Q: What surface of the target does the binder cover?

A: The target is an isochorismatase family protein from the Telluria group. The surface in question is part helix and part loop, with hydrophobic side chains lying beside arginines. The binder is a nanobody of 112 residues. All structures here are models, and every verdict on whether binding rises, falls or holds is computed rather than measured.

Q: The target sequence is: MMTQTIRSIAGIAPVSQLNPAATALVLIDFQNEYYDGKLPIPDGLPAARNAARLVAWADRLGMPVFHVQHVGAATGALFAAGSHAGEIHPLLAPAPHHHIVAKDRVASFAGTDLHAQLQGLGINTLIVAGLMTHMCVSTAVREARSFGASSYKVVVAADASATRDISDWNGDVVAHAGLHRATLTALHDNFADVRNTGAILELPVSAN

The starting nanobody is: EVQLVESGGGLVQAGGSLRLSCVASGIDISDDVLAWYRQPPGNERDWVATIFEELTFYADSVKGRFTVSRDNAKNTLYLQMNSLEPEDTATYYCWDMDNKIWGQGTLVTVSS

Computed backbone of the complex, before any changes:
């Protein structure tokens, strides 16, 4: 079919089962700046609901949960250190056994110990959800493929991710739903297995 | 008319227990993300607990002492507060995140 993904052409099968001992849930930037701050995301609450379902599922399976948290300068305009806006949304408040990785740039892996922590736990598969789809999520998914032999299989939770309306280079507004779908389509083409939360929750789980 | 009405507040000794109720009228809260916040005297509102479906979430300051629950048949959100401390003194508000509606609050005073 002339609309096949590059992954399909290359013979890469969709993820058909999960090993909880080798899989981690990675939640990116579910922070108050996107809810009651300067960058409100229209589908932010629906995405957080689905992320909460993923966290509950991961915890039941003993799957590690990583919260990536963007920390800006204390006097900065966005995600300021110590501010309410920089705090993780209450629906996704980290449990004591969850991992928190602070970052100071768009990239989740570059400049952090995320890769080292995941390798120390024997992780080879990531389930990724977060904000914003086109920015920190897209970047993290692409980074996860760039570790050579230590690269990750990536599953993106489409409806546990969201973005906002943004003007293009001509000043025309690109609606968040279109930007979200287009970004995930680009990831699906060569970087990730993109699915809705319900499909992820139904994946067969291998013993040990 | 759409409203959330808290009740069950009052004066209680440190170490005591109290159960707050938040009754919704004019809306069905069964599928909503519901939360308790509190406002200590002279301070801003602080998040206390959230419930969504069977999932519950708590601020560090109340973990192990407070329990959020709901009864969908009664359209009511609850907060069971045990081992109360003077620092828990505040006006407690329920919040419906989906409909963006606050209750009017109920005062809890914990004496030392």
């Amino acid at each position: 079919m002339m609309t096949q993904t590059i992954r399909s052409i290359a013979g890469i099968a969709p993820v058909s089962q999960l090993n909880p001992a080798a899989t981690a849930l990675v939640l990116i930037d579910f922070q108050n700046e996107y809810y009651d701050g300067k960058l409100p995301i229209p589908d932010g609450l629906p995405a957080a609901r689905n992320a909460a379902r993923l966290v509950a599922w991961a915890d039941r399976l003993g799957m590690p949960v990583f919260h990536v948290q963007h920390v800006g300068a204390a006097t900065g305009a966005l995600f300021a250190a110590g501010s309410h806006a920089g705090e993780i949304h209450p629906l996704l408040a980290p449990a004591p056994h969850h991992h928190i990785v602070a970052k100071d740039r768009v990239a989740s892996f570059a400049g952090t110990d995320l890769h080292a922590q995941l390798q120390g736990l024997g992780i080879n598969t990531l389930i990724v959800a977060g904000l914003m789809t086109h920015m920190c999520v897209s970047t993290a998914v692409r980074e996860a493929r760039s570790f050579g032999a230590s690269s990750y299989k990536v599953v993106v939770a489409a409806d546990a991710s969201a973005t906002r309306d943004i003007s293009d280079w001509n000043g025309d507004v690109v609606a968040h739903a279109g930007l979200h779908r287009a970004t995930l389509t680009a990831l699906h083409d060569n970087f990730a297995d993109v699915r809705n939360t319900g499909a992820i929750l139904e994946l067969p789980v291998s013993a040990n | 008319e759409v409203q959330l009405v808290e009740s069950g507040g009052g004066l209680v000794q440190a170490g005591g227990s109290l159960r707050l109720s938040c009754v919704a009228s004019g809306i069905d809260i069964s599928d909503d993300v519901l939360a308790w916040y509190r406002q200590p005297p002279g301070n801003e509102r602080d998040w206390v607990a959230t419930i969504f479906e069977e999932l519950t979430f708590y601020a560090d300051s109340v973990k192990g002492r407070f329990t959020v629950s709901r009864d969908n048949a009664k359209n009511t959100l609850y907060l069971q507060m045990n081992s109360l401390e003077p620092e828990d003194t505040a006006t407690y508000y329920c919040w419906d995140m989906d409909n963006k509606i606050w209750g009017q609050g109920t005062l809890v005073t914990v004496s030392s």

How are the residues numbered and the rounds compared?

A: Numbering is sequential along each chain, with no antibody scheme. Each round mutates the template, meaning the best nanobody so far, and is compared with it.

Q: Round 1 makes L55I in CDR2 and D98T in CDR3. What do the old residues touch, and what happens?

A: The starting nanobody has no reliable placement on the target, so their partners are unknown. The variant underperforms in silico. It cannot be placed reliably either, which leaves no contacts to explain the result. The template stays.

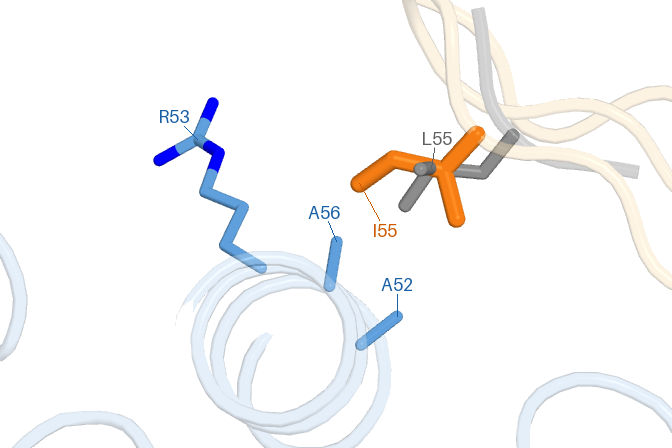
L55I beside target Ala52, Arg53 and Ala56, with the old side chain gray, the new one orange and target residues blue. In every panel, a dashed line is a polar contact in that particular model; the description keeps to bonds found in a majority of the models.

Q: Round 2 makes M97E in CDR3, where the methionine likewise has no known partners. How does it fare?

A: Predicted binding is much stronger, and this becomes the template. The nanobody now settles into a defined position, with its Glu97 lying against target Leu45 and His89 and hydrogen bonding to the histidine. Glutamate offers a short hydrocarbon stretch for packing and a carboxylate that accepts hydrogen bonds well. That polar tip, which methionine lacks, probably helps anchor the complex.

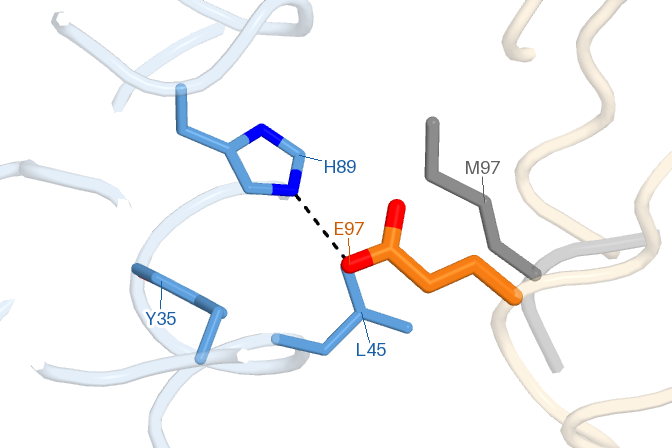
M97E with target Tyr35, Leu45 and His89.

Q: Round 3 brings T50V and F52W, both in CDR2. What are they replacing?

A: Binder Thr50 only grazes target Pro90 and Leu91, while binder Phe52 rests against target Arg49, Arg53 and Leu91. The pair is predicted to improve binding, and both mutations are carried forward. Val50 now sits against target Pro90, and Trp52 keeps the arginines but leaves Leu91. Exchanging a hydroxyl for a methyl plausibly suits the nonpolar proline ring, and an indole offers arginines a broad face, though the credit cannot be divided. The gain comes despite binder Asp46 now lying near the like charge of target Glu87.

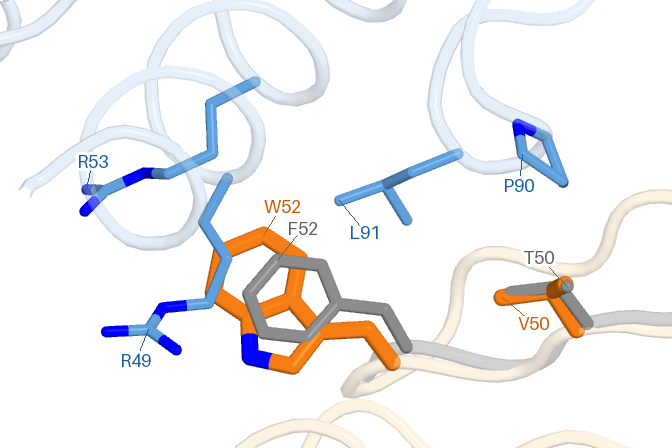
T50V and F52W with target Arg49, Arg53, Pro90 and Leu91.

Q: What about round 4, with F57L in CDR2 and E97L in CDR3?

A: Binder Phe57 leans on target Leu91, and binder Glu97 touches target Leu45 and bonds to His89. The variant is predicted to bind far worse and is dropped. Both new leucines keep the hydrophobic contacts, but the hydrogen bond is gone, and binder Leu55 comes away from target Ala52. The missing bond is a likely cause, although F57L may contribute.

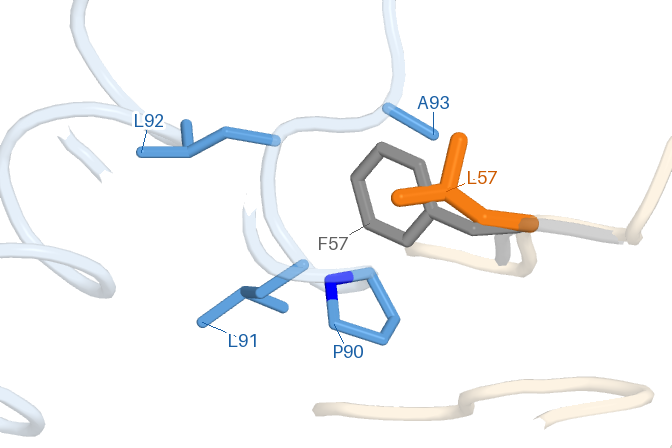
F57L with target Pro90, Leu91, Leu92 and Ala93.

Q: Round 5 combines W52F and L55N. How does that compare?

A: In the template, binder Trp52 covers target Arg49 and Arg53, and binder Leu55 meets target Ala52. The combination underperforms badly in silico, so neither mutation is kept. Phe52 holds the arginines and, along with binder Val50, reaches target Leu91, but Asn55 merely brushes target Ala52 and Ala56. A short polar side chain may cover those alanines poorly, and the smaller ring could add to the loss.

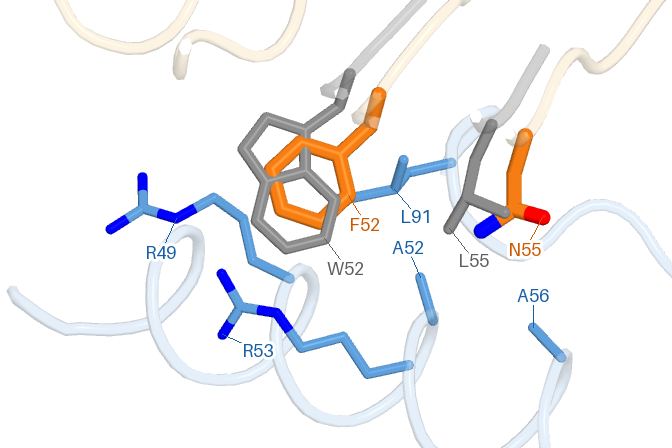
W52F and L55N with target Arg49, Ala52, Arg53, Ala56 and Leu91.

Q: Round 6 is E97N alone, replacing the binder glutamate that contacts target Leu45 and His89. What is the result?

A: Predicted binding is far weaker, and the template is unchanged. The nanobody no longer finds a dependable position. Asparagine can form hydrogen bonds, but it is shorter and uncharged, which suggests that this spot needs glutamate's reach, its charge or both.

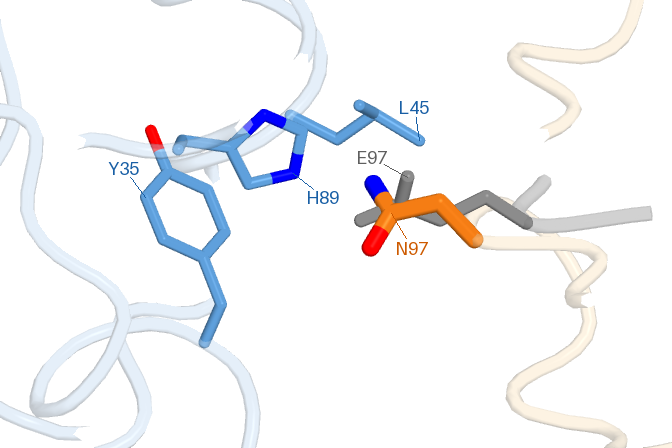
E97N with target Tyr35, Leu45 and His89.

Q: Round 7 introduces two glutamines, V33Q in CDR1 and L55Q in CDR2. What follows?

A: Binder Val33 nestles against target Leu45 and Arg49, and binder Leu55 against target Ala52. These mutations are predicted to impair binding severely and are discarded. The placement becomes uncertain, so new contacts cannot be read. Polar amides may be poor substitutes at these nonpolar contacts, but either mutation could be responsible.

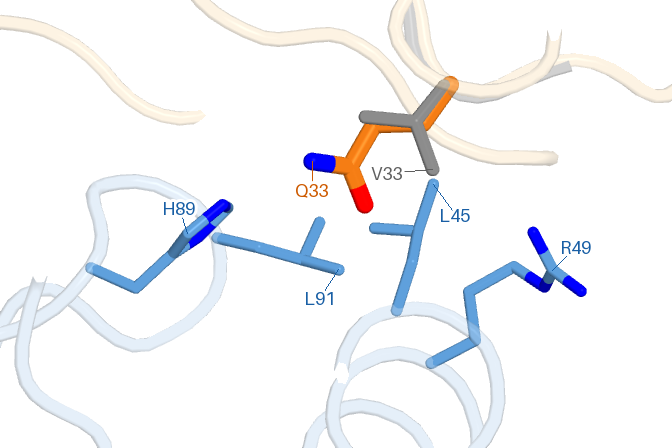
V33Q, laid onto the earlier design's pose, with target Leu45, Arg49, His89 and Leu91.

Q: Round 8 pairs F57L with E97I. Where does that land?

A: The outgoing residues are again binder Phe57, on target Leu91, and binder Glu97, at target Leu45 and His89. The variant falls far short of the template in silico and is set aside. Leu57 still touches target Leu91 and Ile97 still touches Leu45, but nothing at position 97 bonds to His89. Binder Trp52 gains target Leu91, while binder Leu55 loses Ala52. This echoes round 4 and suggests hydrophobic contact cannot replace the bond, though both rounds include F57L.

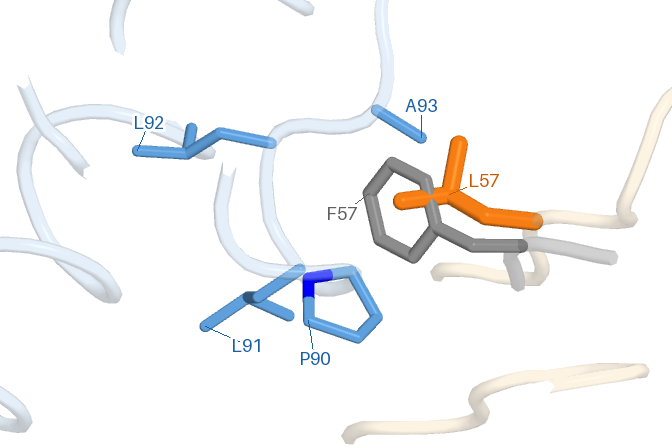
F57L with target Pro90, Leu91, Leu92 and Ala93.

Q: In round 9 the mutations are V33F and E97R. What do they do?

A: They replace two binder residues that share target Leu45, with Val33 also touching target Arg49 and Glu97 bonding to His89. Predicted binding is much weaker, so the template stands. No trustworthy arrangement emerges. Phenylalanine may crowd the valine's space, and arginine reverses the charge near a surface that already has arginines, but the effects cannot be separated.

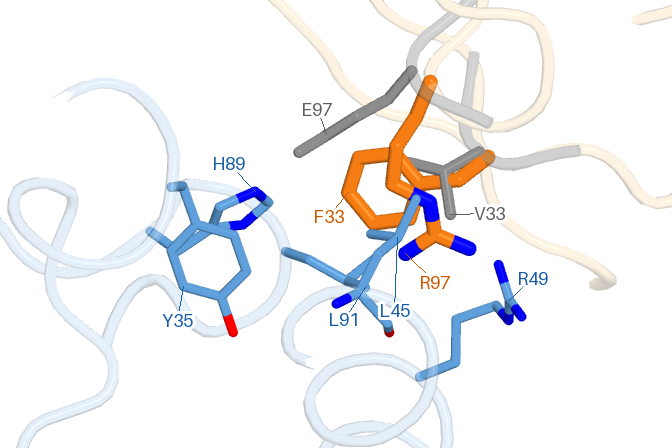
V33F and E97R, laid onto the earlier design's pose, with target Tyr35, Leu45, Arg49, His89 and Leu91.

Q: Round 10 makes E53R and F57N in CDR2. How do they fare?

A: Binder Glu53 has no lasting contact with the target, and binder Phe57 rests on target Leu91. The variant outperforms the template in silico and replaces it, with both mutations. The binder's Arg53 also has no regular partner, but Asn57 hydrogen bonds to the backbone of target Pro90 and Leu91, and binder Val50 picks up the Leu91 contact. A small amide suits exposed loop backbone, making F57N the likelier contributor, although this round does not isolate it.

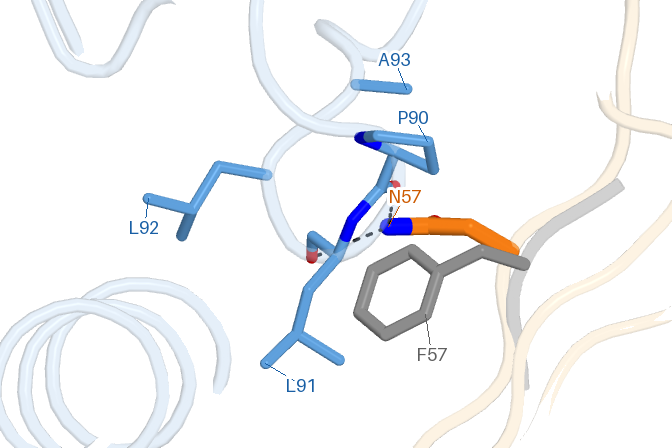
F57N with target Pro90, Leu91, Leu92 and Ala93.

Q: Round 11 is N57G, at the binder asparagine that bonds to the backbone of target Pro90 and Leu91. What happens?

A: The nanobody is predicted to bind worse, so Asn57 stays. Glycine makes no consistent contact with the target. This single mutation supports the idea that the amide's hydrogen bonds matter, though glycine's flexibility may also carry a cost.

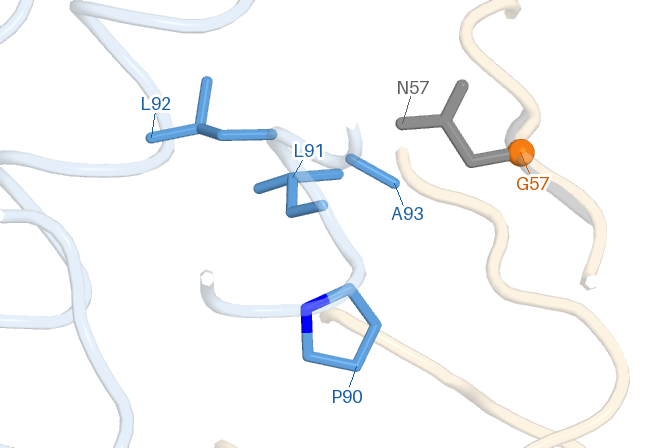
N57G with target Pro90, Leu91, Leu92 and Ala93.

Q: Round 12 makes W52D, where the binder's indole lies against target Arg49 and Arg53. What is the verdict?

A: Predicted binding is about the same, and the template keeps Trp52. Asp52 gives up target Arg53 but touches Arg49 and forms a salt bridge with it. Binder Asp31 adds a backbone hydrogen bond with that arginine, and binder Val33 reaches target Leu91, while the binder's own Arg53 comes near the like charge of target Arg49. Charge pairing and aromatic packing seem to be roughly equivalent ways to engage this spot.

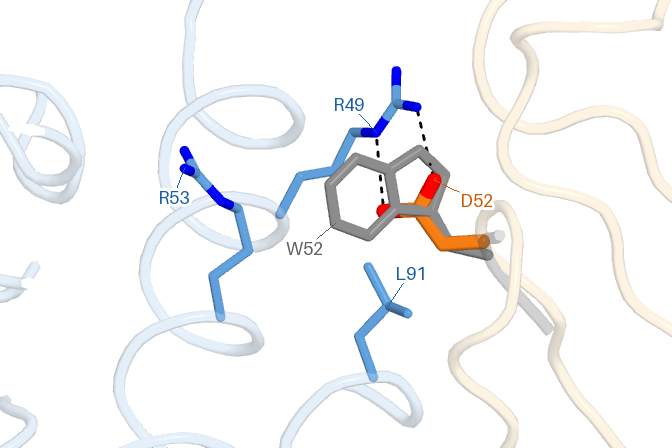
W52D with target Arg49, Arg53 and Leu91.

Q: And round 13, L55R, at the binder leucine touching target Ala52?

A: It roughly ties with the template in silico and is not adopted. Arg55 keeps target Ala52, extends to Leu91 and hydrogen bonds to that residue's backbone. Binder Trp52 also reaches target Ala52. Arginine's long stem can probably stand in for leucine, but the added contacts bring no clear gain, perhaps because its charge is costly to bury.

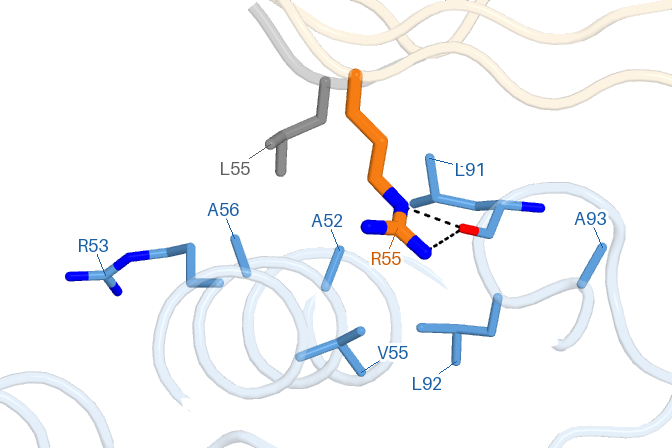
L55R on the binder with target Ala52, Arg53, Ala56, Leu91, Leu92 and Ala93.

Q: Round 14 introduces two aromatics, V33Y and D98W. What do they replace?

A: Binder Val33 contacts target Leu45 and Arg49, and binder Asp98 forms a salt bridge with that same arginine. The pair is predicted to impair binding greatly and is rejected. The model cannot place this variant with any certainty. Losing the salt bridge, crowding the area with large rings, or both could account for it.

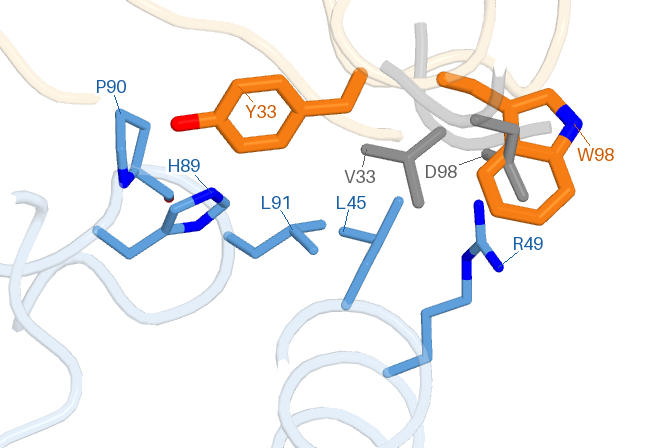
V33Y and D98W with target Leu45, Arg49, His89, Pro90 and Leu91.

Q: Round 15 makes L55K and D98L. How does it turn out?

A: Binder Leu55 meets target Ala52, and binder Asp98 pairs with target Arg49. The variant is predicted to bind much worse, and the template remains. Again there is no dependable placement. Since position 55 tolerates arginine, suspicion falls more on losing the aspartate, but lysine is not tested alone.

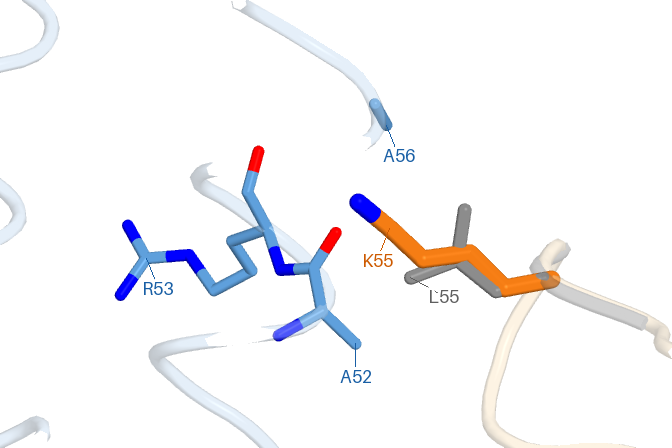
L55K, laid onto the earlier design's pose, with target Ala52, Arg53 and Ala56.

Q: Round 16 is E97W. Binder Glu97 lies against target Leu45 and His89 and bonds to the latter, so what does tryptophan do?

A: It underperforms in silico, and Glu97 is retained. Trp97 spreads across target Tyr35, Asp36, Leu45, His89 and Pro90. Binder Lys100 gains a hydrogen bond to the backbone of target Tyr35, and binder Asp31 a backbone hydrogen bond with target Arg49. Yet the bond to His89 is gone, and the wider contact apparently does not make up for it.

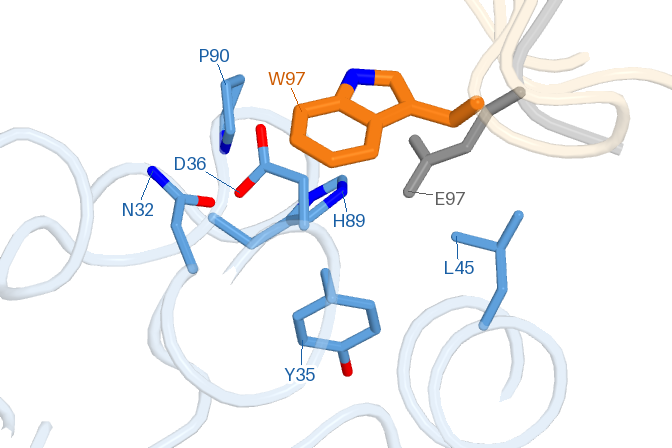
E97W with target Tyr35, Asp36, Leu45, His89 and Pro90.

Q: Round 17 makes V33E, at the binder valine touching target Leu45 and Arg49. What is the outcome?

A: Predicted binding is weaker, so Val33 stays. Glu33 leaves target Leu45, forms a salt bridge with Arg49 and hydrogen bonds to His89, while binder Glu97 loses its hold on that histidine. Binder Trp52, Leu55 and Asn57 gain contacts with target Leu91, Arg53 and the Ala93 backbone, respectively. The two glutamates appear to compete, so the new bonds displace an existing anchor.

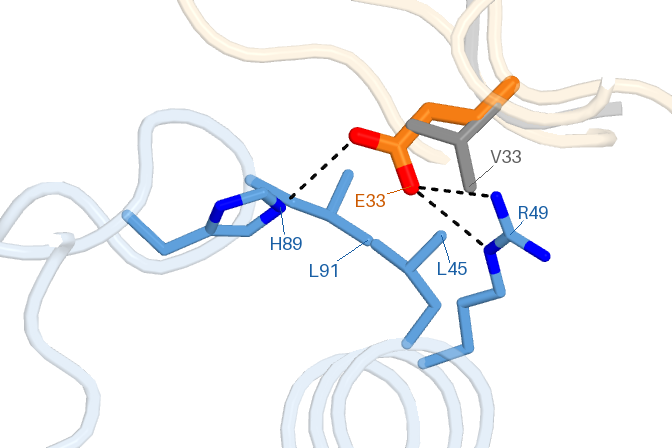
V33E with target Leu45, Arg49, His89 and Leu91.

Q: Which design comes out best overall?

A: The round 10 template, which carries T50V, F52W, E53R, F57N and M97E. Its predicted binding is far stronger than the starting nanobody's, and its interface is modelled with confidence.

Its sequence is: EVQLVESGGGLVQAGGSLRLSCVASGIDISDDVLAWYRQPPGNERDWVAVIWRELTNYADSVKGRFTVSRDNAKNTLYLQMNSLEPEDTATYYCWDEDNKIWGQGTLVTVSS

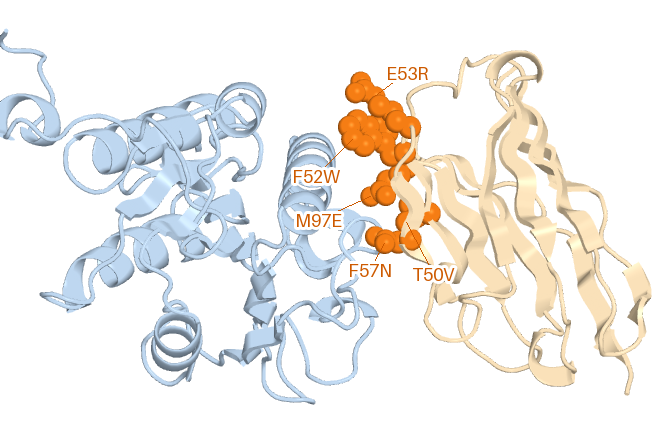
The whole final complex, with the target pale blue, the binder pale orange and side chains that differ from the start as orange spheres.

Q: What does this target want from a binder?

A: The predictions most clearly favor glutamate at binder position 97, against target Leu45 and bonded to His89. Methionine, asparagine and tryptophan each do worse there in silico.

Around target Arg49, they favor a compact hydrophobic Val33, an acidic Asp98, and either tryptophan or aspartate at binder position 52. The case for Asp98 rests on its salt bridge and on paired mutations only.

Along the target loop, they favor nonpolar contact, from framework Trp47 on Pro90 and Ala93 and from Val50 on Pro90 and Leu91, with Asn57 bonding to the backbone. Binder position 55 takes leucine or arginine against target Ala52.

They argue against a competing acid at binder position 33 and against stripping the side chain from 57. With less certainty, they disfavor large rings or glutamine at 33, a short polar residue at 55 and losing the charge at 98. Above all, they favor preserving the link from binder Glu97 to target His89 over adding contacts at its expense.